# Side-chain swaps in a minibinder against RsfS

The target was RsfS, a bacterial ribosomal silencing factor that keeps the two ribosomal subunits from joining. The modelled site spanned several of its strands, along with neighbouring helices and loops.

Target sequence: MTSLEKSHLIREYADDMKALDIETLDIREKTSMADFFVICTGTSDVHVKAICEKVAEKLREHGIKPYRQTERTGDGGGWVLFDYGDVVFHVMQEEKRQFYDLESFWESLPKDPNLSLQESAPTEPVDAS

Starting minibinder, 63 residues: SEKERILKEFKEEIESYGDPDFTEFAEVMSEWFEGKTLKEVRDFVKFMSKILKAKYLEKLAQQ

The binder faced the site with its second and third helices and the loop between them. Each step made one swap in the binder and was compared with the current lead, the best design up to that point. All structures and outcomes were computed, and none was confirmed by experiment.

## Step 1: D21L

Binder D21, in helix 2, formed a salt bridge with target K96, touched target F99 and made a backbone hydrogen bond to target Y100. Within the binder, the D21L change greatly increased predicted affinity and was carried forward. Leucine kept the F99 and Y100 contacts and lay against K96. Nonpolar packing, which lysine's long carbon chain allows, was probably worth more here than the charge pair.

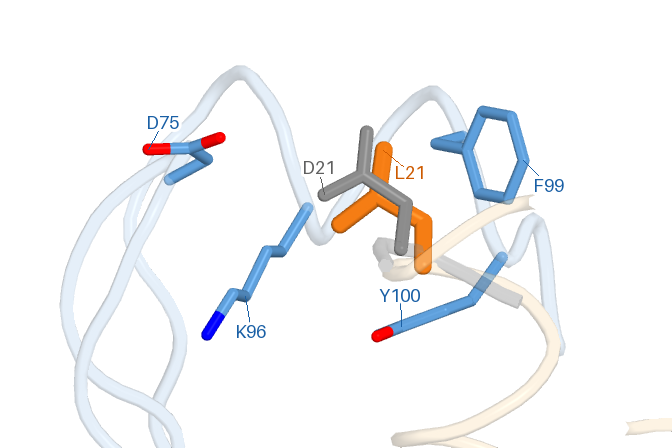
D21L, with the old side chain in gray, the new one in orange and target D75, K96, F99 and Y100 in blue. In every panel, a dashed line is a polar contact in that particular model; the description keeps to bonds found in a majority of the models.

## Step 2: K36I

In the binder's loop, K36 rested on target M33, hydrogen-bonded to its backbone and paired with target D83. The predicted effect of K36I was much weaker binding, so lysine stayed. Isoleucine still touched M33 but could make neither polar interaction, which plausibly explained the drop.

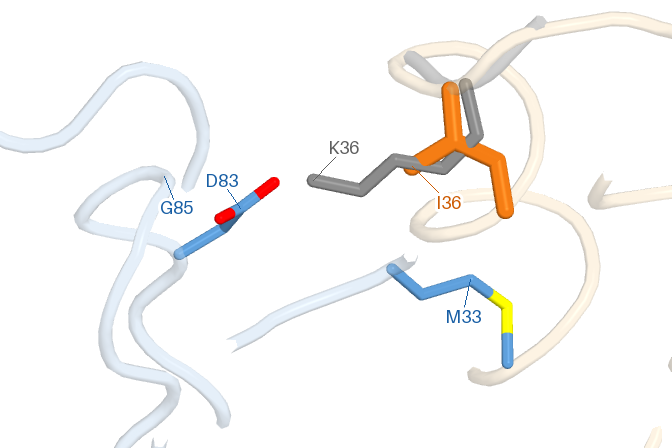
K36I beside target M33, D83 and G85.

## Step 3: F22Y

Binder F22, in helix 2, leaned on target F99. Binding was evaluated for F22Y, which was predicted to hurt it, and the swap was dropped. Tyrosine met the same residue, so the contacts did not explain the cost of its hydroxyl.

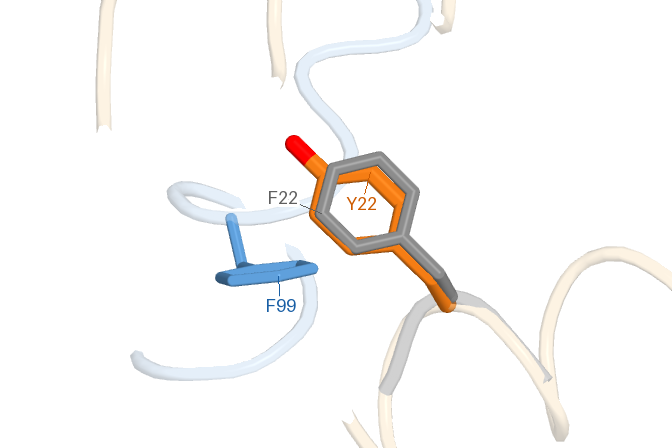
F22Y next to target F99.

## Step 4: F44R

Binder F44, in helix 3, sat among target M33, F105, W106 and L109. Modelled engagement of the target by the F44R variant waned sharply, and the current lead stood. Arginine hydrogen-bonded to the backbone of target K30 but lost F105 and W106. A charged group was presumably a poor match for this greasy patch.

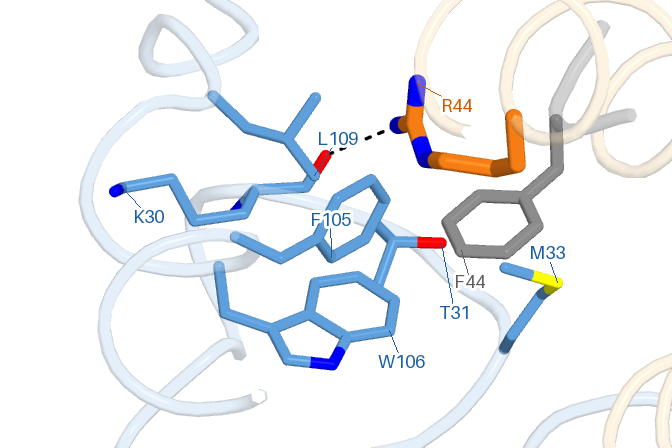
F44R with target K30, M33, F105, W106 and L109.

## Step 5: I51Y

Further along helix 3, binder I51 touched target F105. The I51Y change increased the binder's expected affinity and joined D21L in the current lead. Tyrosine kept F105 and added a hydrogen bond to the backbone of target D101. Either the ring or the hydroxyl could have helped, and this step alone could not separate them.

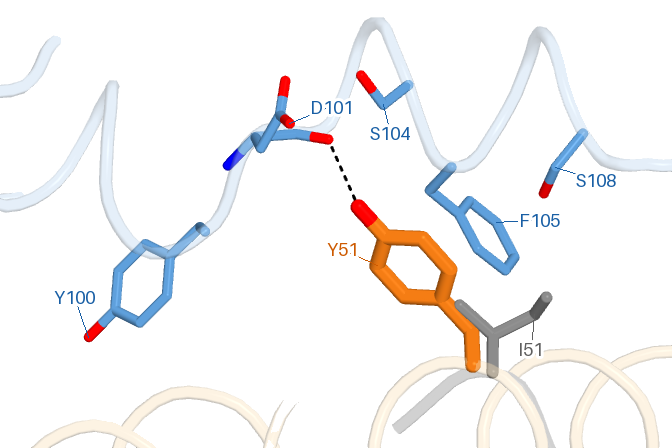
I51Y near target Y100, D101, S104 and F105.

## Step 6: F47Y

Binder F47, also in helix 3, lay against the target's loop residues L109 and P110. The predicted effect of F47Y was neither stronger nor weaker binding, and phenylalanine stayed. Tyrosine kept the same partners, suggesting that the ring did the work and the hydroxyl was simply tolerated.

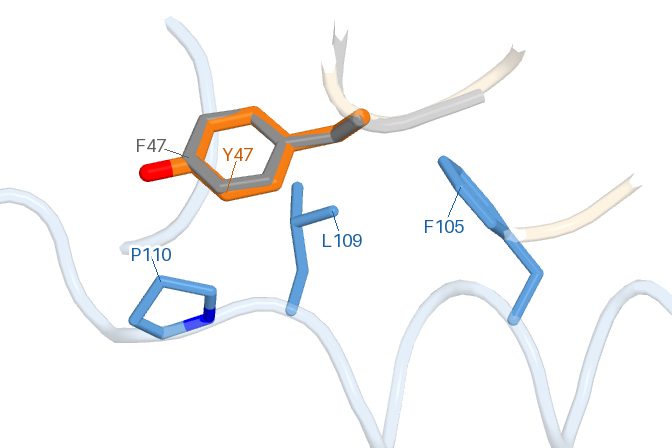
F47Y alongside target F105, L109 and P110.

## Step 7: Y51F

Binder Y51 contacted target F105 and hydrogen-bonded to the backbone of target D101. Binding was computed for Y51F, which neither helped nor hurt, so tyrosine remained. Phenylalanine lost the hydrogen bond but settled against target D101, S104 and F105. The bond was apparently dispensable, or the added packing made up for it.

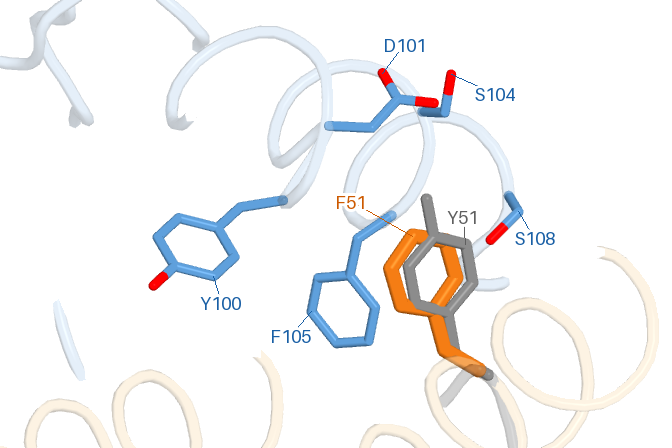
Y51F with target D101, S104 and F105.

## Step 8: E40S

Early in helix 3, binder E40 hydrogen-bonded to target S32 and touched both it and target M33. Predicted engagement by the E40S variant persisted essentially unchanged, and glutamate was retained. Serine reached only M33, which suggested that the interactions with S32 contributed little.

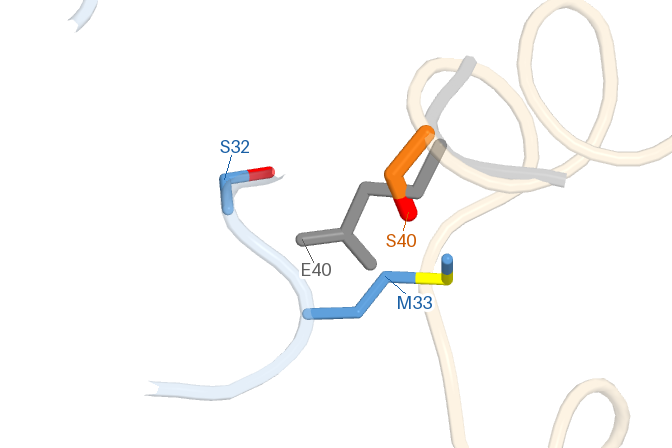
E40S beside target S32 and M33.

## Step 9: F25R

Binder F25, in helix 2, nestled among target W79, Y100 and L102. The F25R change greatly decreased the binder's modelled affinity and was discarded. Arginine still met W79 and Y100, even bonding to the Y100 backbone, but it lost L102. Binder L21 also lost its hold on target K96 and Y100. Placing a charge in this hydrophobic cluster probably cost more than a hydrogen bond could repay.

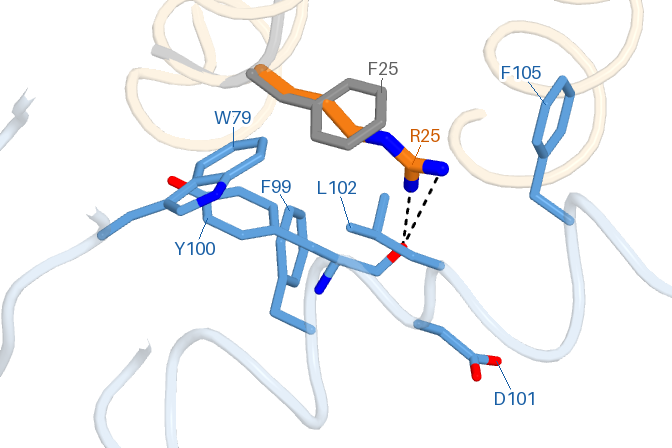
F25R among target W79, F99, Y100 and L102.

## Step 10: L21D

Binder L21 lay against target K96 and F99, with a backbone hydrogen bond to target Y100. The expected effect of L21D, a return to the starting residue, was weaker binding, so leucine stayed. Aspartate restored the salt bridge with K96, but this position again seemed better served by nonpolar contact.

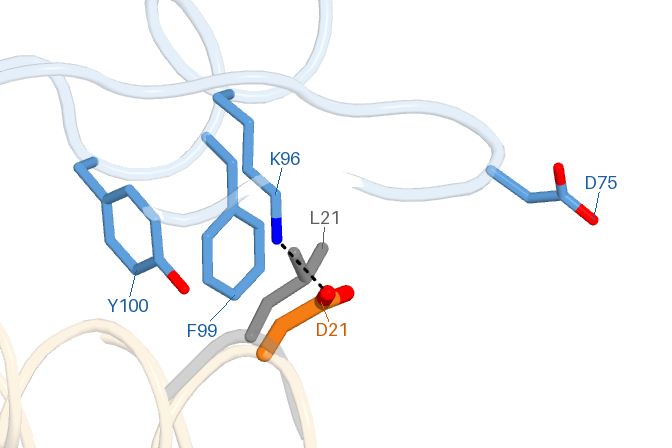
L21D near target K96, F99 and Y100.

## Step 11: F22I

Binder F22 still rested on target F99. Binding was evaluated for F22I, which neither helped nor hurt in the prediction, and the current lead was unchanged. Isoleucine also reached F99. Together with F22Y, this suggested that being nonpolar mattered more here than being aromatic.

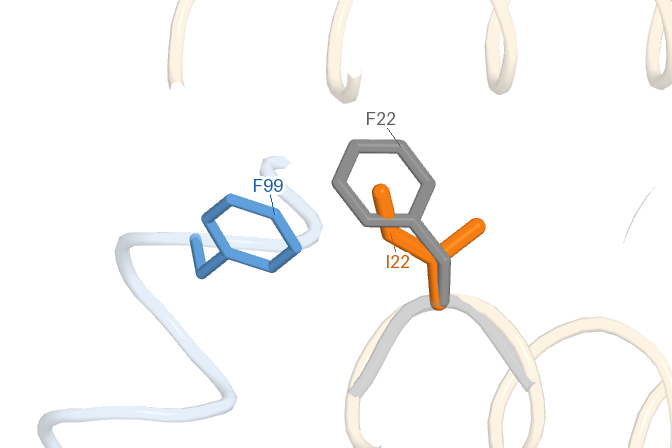
F22I next to target F99.

## Step 12: E40F

Binder E40 faced the target loop carrying S32 and M33. Computed engagement of the target by the E40F variant waned, and the swap was set aside. Phenylalanine touched target T31 and M33, while binder K36 lost its hydrogen bond to the M33 backbone. Since serine had given up S32 without penalty, the likelier problem was a bulky ring disturbing its neighbours.

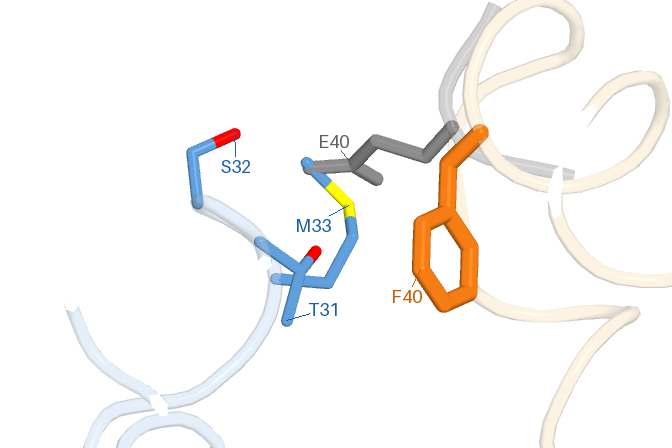
E40F with target T31, S32 and M33.

## Step 13: L21A

Binder L21 spanned target K96 and F99. The L21A change decreased the binder's predicted affinity and was not kept. Alanine preserved the F99 contact and the backbone bond to target Y100 but fell short of K96. Leucine's advantage therefore seemed to involve its reach as well as its lack of charge.

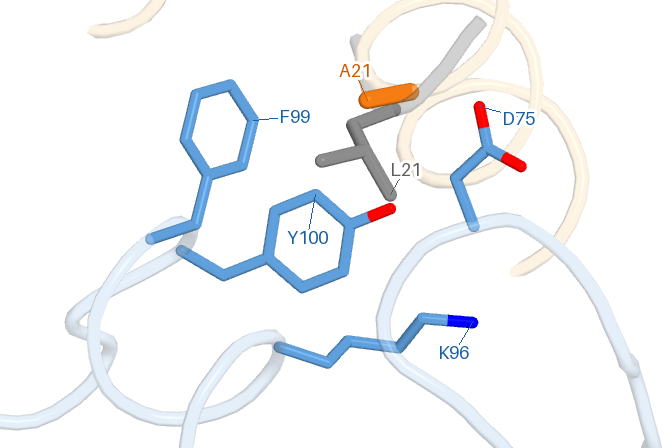
L21A beside target K96, F99 and Y100.

## Step 14: Y51M

Binder Y51 sat against target F105 and bonded to the backbone of target D101. The modelled effect of Y51M was weaker binding, so tyrosine stayed. Methionine retained only F105, as isoleucine had. Perhaps an aliphatic chain fitted this spot less well than a ring.

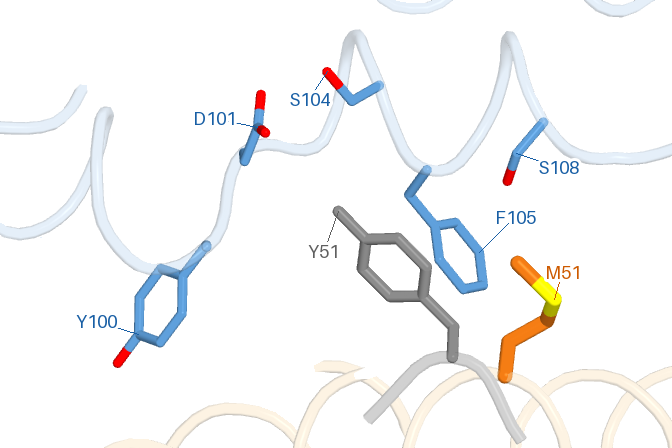
Y51M near target D101, S104 and F105.

## Step 15: F44M

Binder F44 occupied the patch formed by target M33, F105, W106 and L109. Binding was computed for F44M, which helped, and the current lead became D21L+F44M+I51Y. Methionine kept all those partners and added target T31. Binder W32 also gained contact with target W106, and binder F47 with target F105. A flexible chain that, unlike arginine, remained nonpolar may have let the surrounding residues fit more closely.

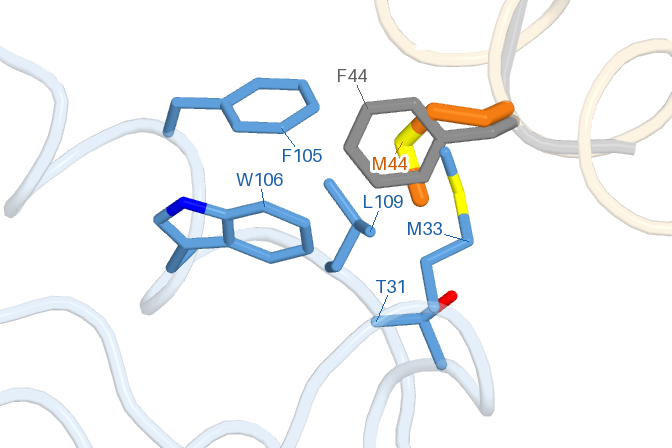
F44M among target T31, M33, F105, W106 and L109.

## Step 16: Y51F

In the current lead, binder Y51 touched target F105 and hydrogen-bonded to the backbones of target Y100 and D101. Predicted engagement by the Y51F variant stayed about the same, and tyrosine was retained. Phenylalanine again lay against target D101, S104 and F105, supporting the idea that the hydroxyl was optional.

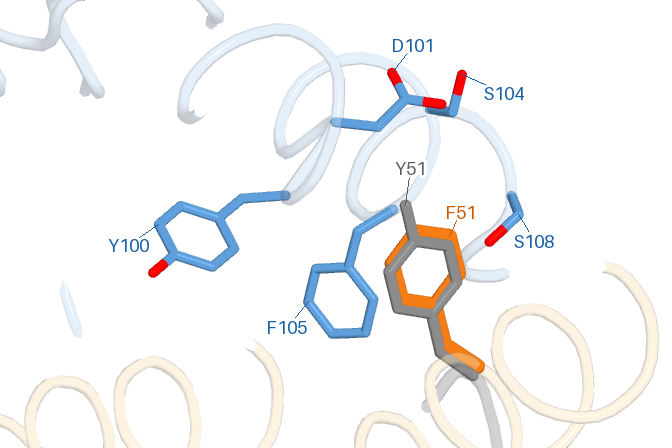
Y51F alongside target Y100, D101, S104 and F105.

## Step 17: Y51N

Binder Y51 still linked target F105 with the Y100 and D101 backbones. The Y51N change did not appreciably alter the binder's expected affinity, and the current lead stood. Asparagine kept only F105, so even the ring appeared unnecessary in this design. The contacts did not explain why it was tolerated when methionine was not, although methionine had been tested before F44M was present.

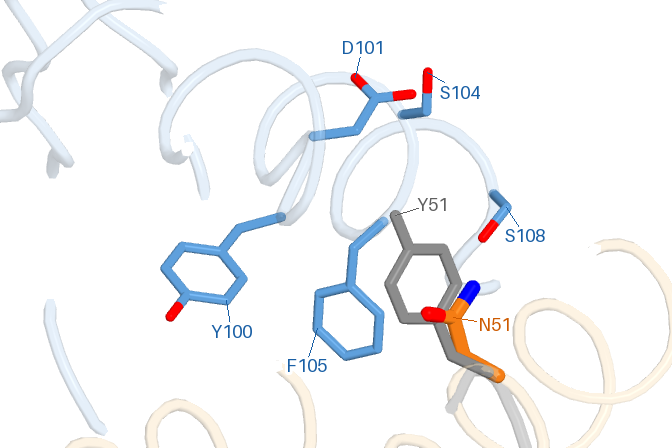
Y51N with target Y100, D101 and F105.

## The resulting design

The best design overall was D21L+F44M+I51Y. It was predicted to bind far better than the start, and its interface was modelled with confidence.

Final sequence: SEKERILKEFKEEIESYGDPLFTEFAEVMSEWFEGKTLKEVRDMVKFMSKYLKAKYLEKLAQQ

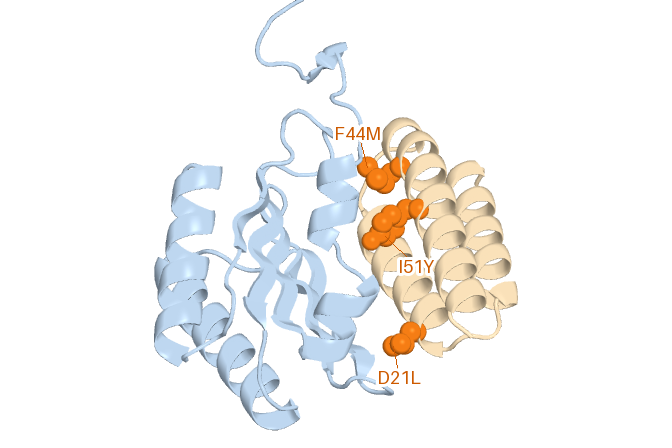
The whole final complex, with the target in pale blue, the binder in pale orange and the side chains changed by D21L+F44M+I51Y as orange spheres.

## What RsfS wants from a binder

The predictions favored a broad nonpolar face. On helix 2, binder F25 and V28 covered target W79 and its neighbours, while binder W32 reached target M33, F37, V88 and W106. On helix 3, binder M44, F47, M48 and Y51 gathered around target F105. Binder V28, W32 and M48 were never swapped, so their roles rested on contacts alone, as did those of binder E24, E27, E31 and E34, which paired with target K96, R72 or R68.

Within the binder, the predictions favored leucine over aspartate or alanine at 21, phenylalanine or isoleucine at 22, and phenylalanine over arginine at 25. They preferred lysine at 36, where it could bond to the target's backbone, and flexible, nonpolar methionine at 44. Position 40 accepted glutamate or serine, and 47 accepted phenylalanine or tyrosine. At 51, phenylalanine and asparagine each matched tyrosine, while isoleucine and methionine fell behind.

The swaps most worth avoiding, by prediction, put arginine into the hydrophobic clusters at binder positions 25 and 44 or replaced the loop lysine with isoleucine. Tyrosine at 22 and a bulky ring at 40 carried smaller predicted costs.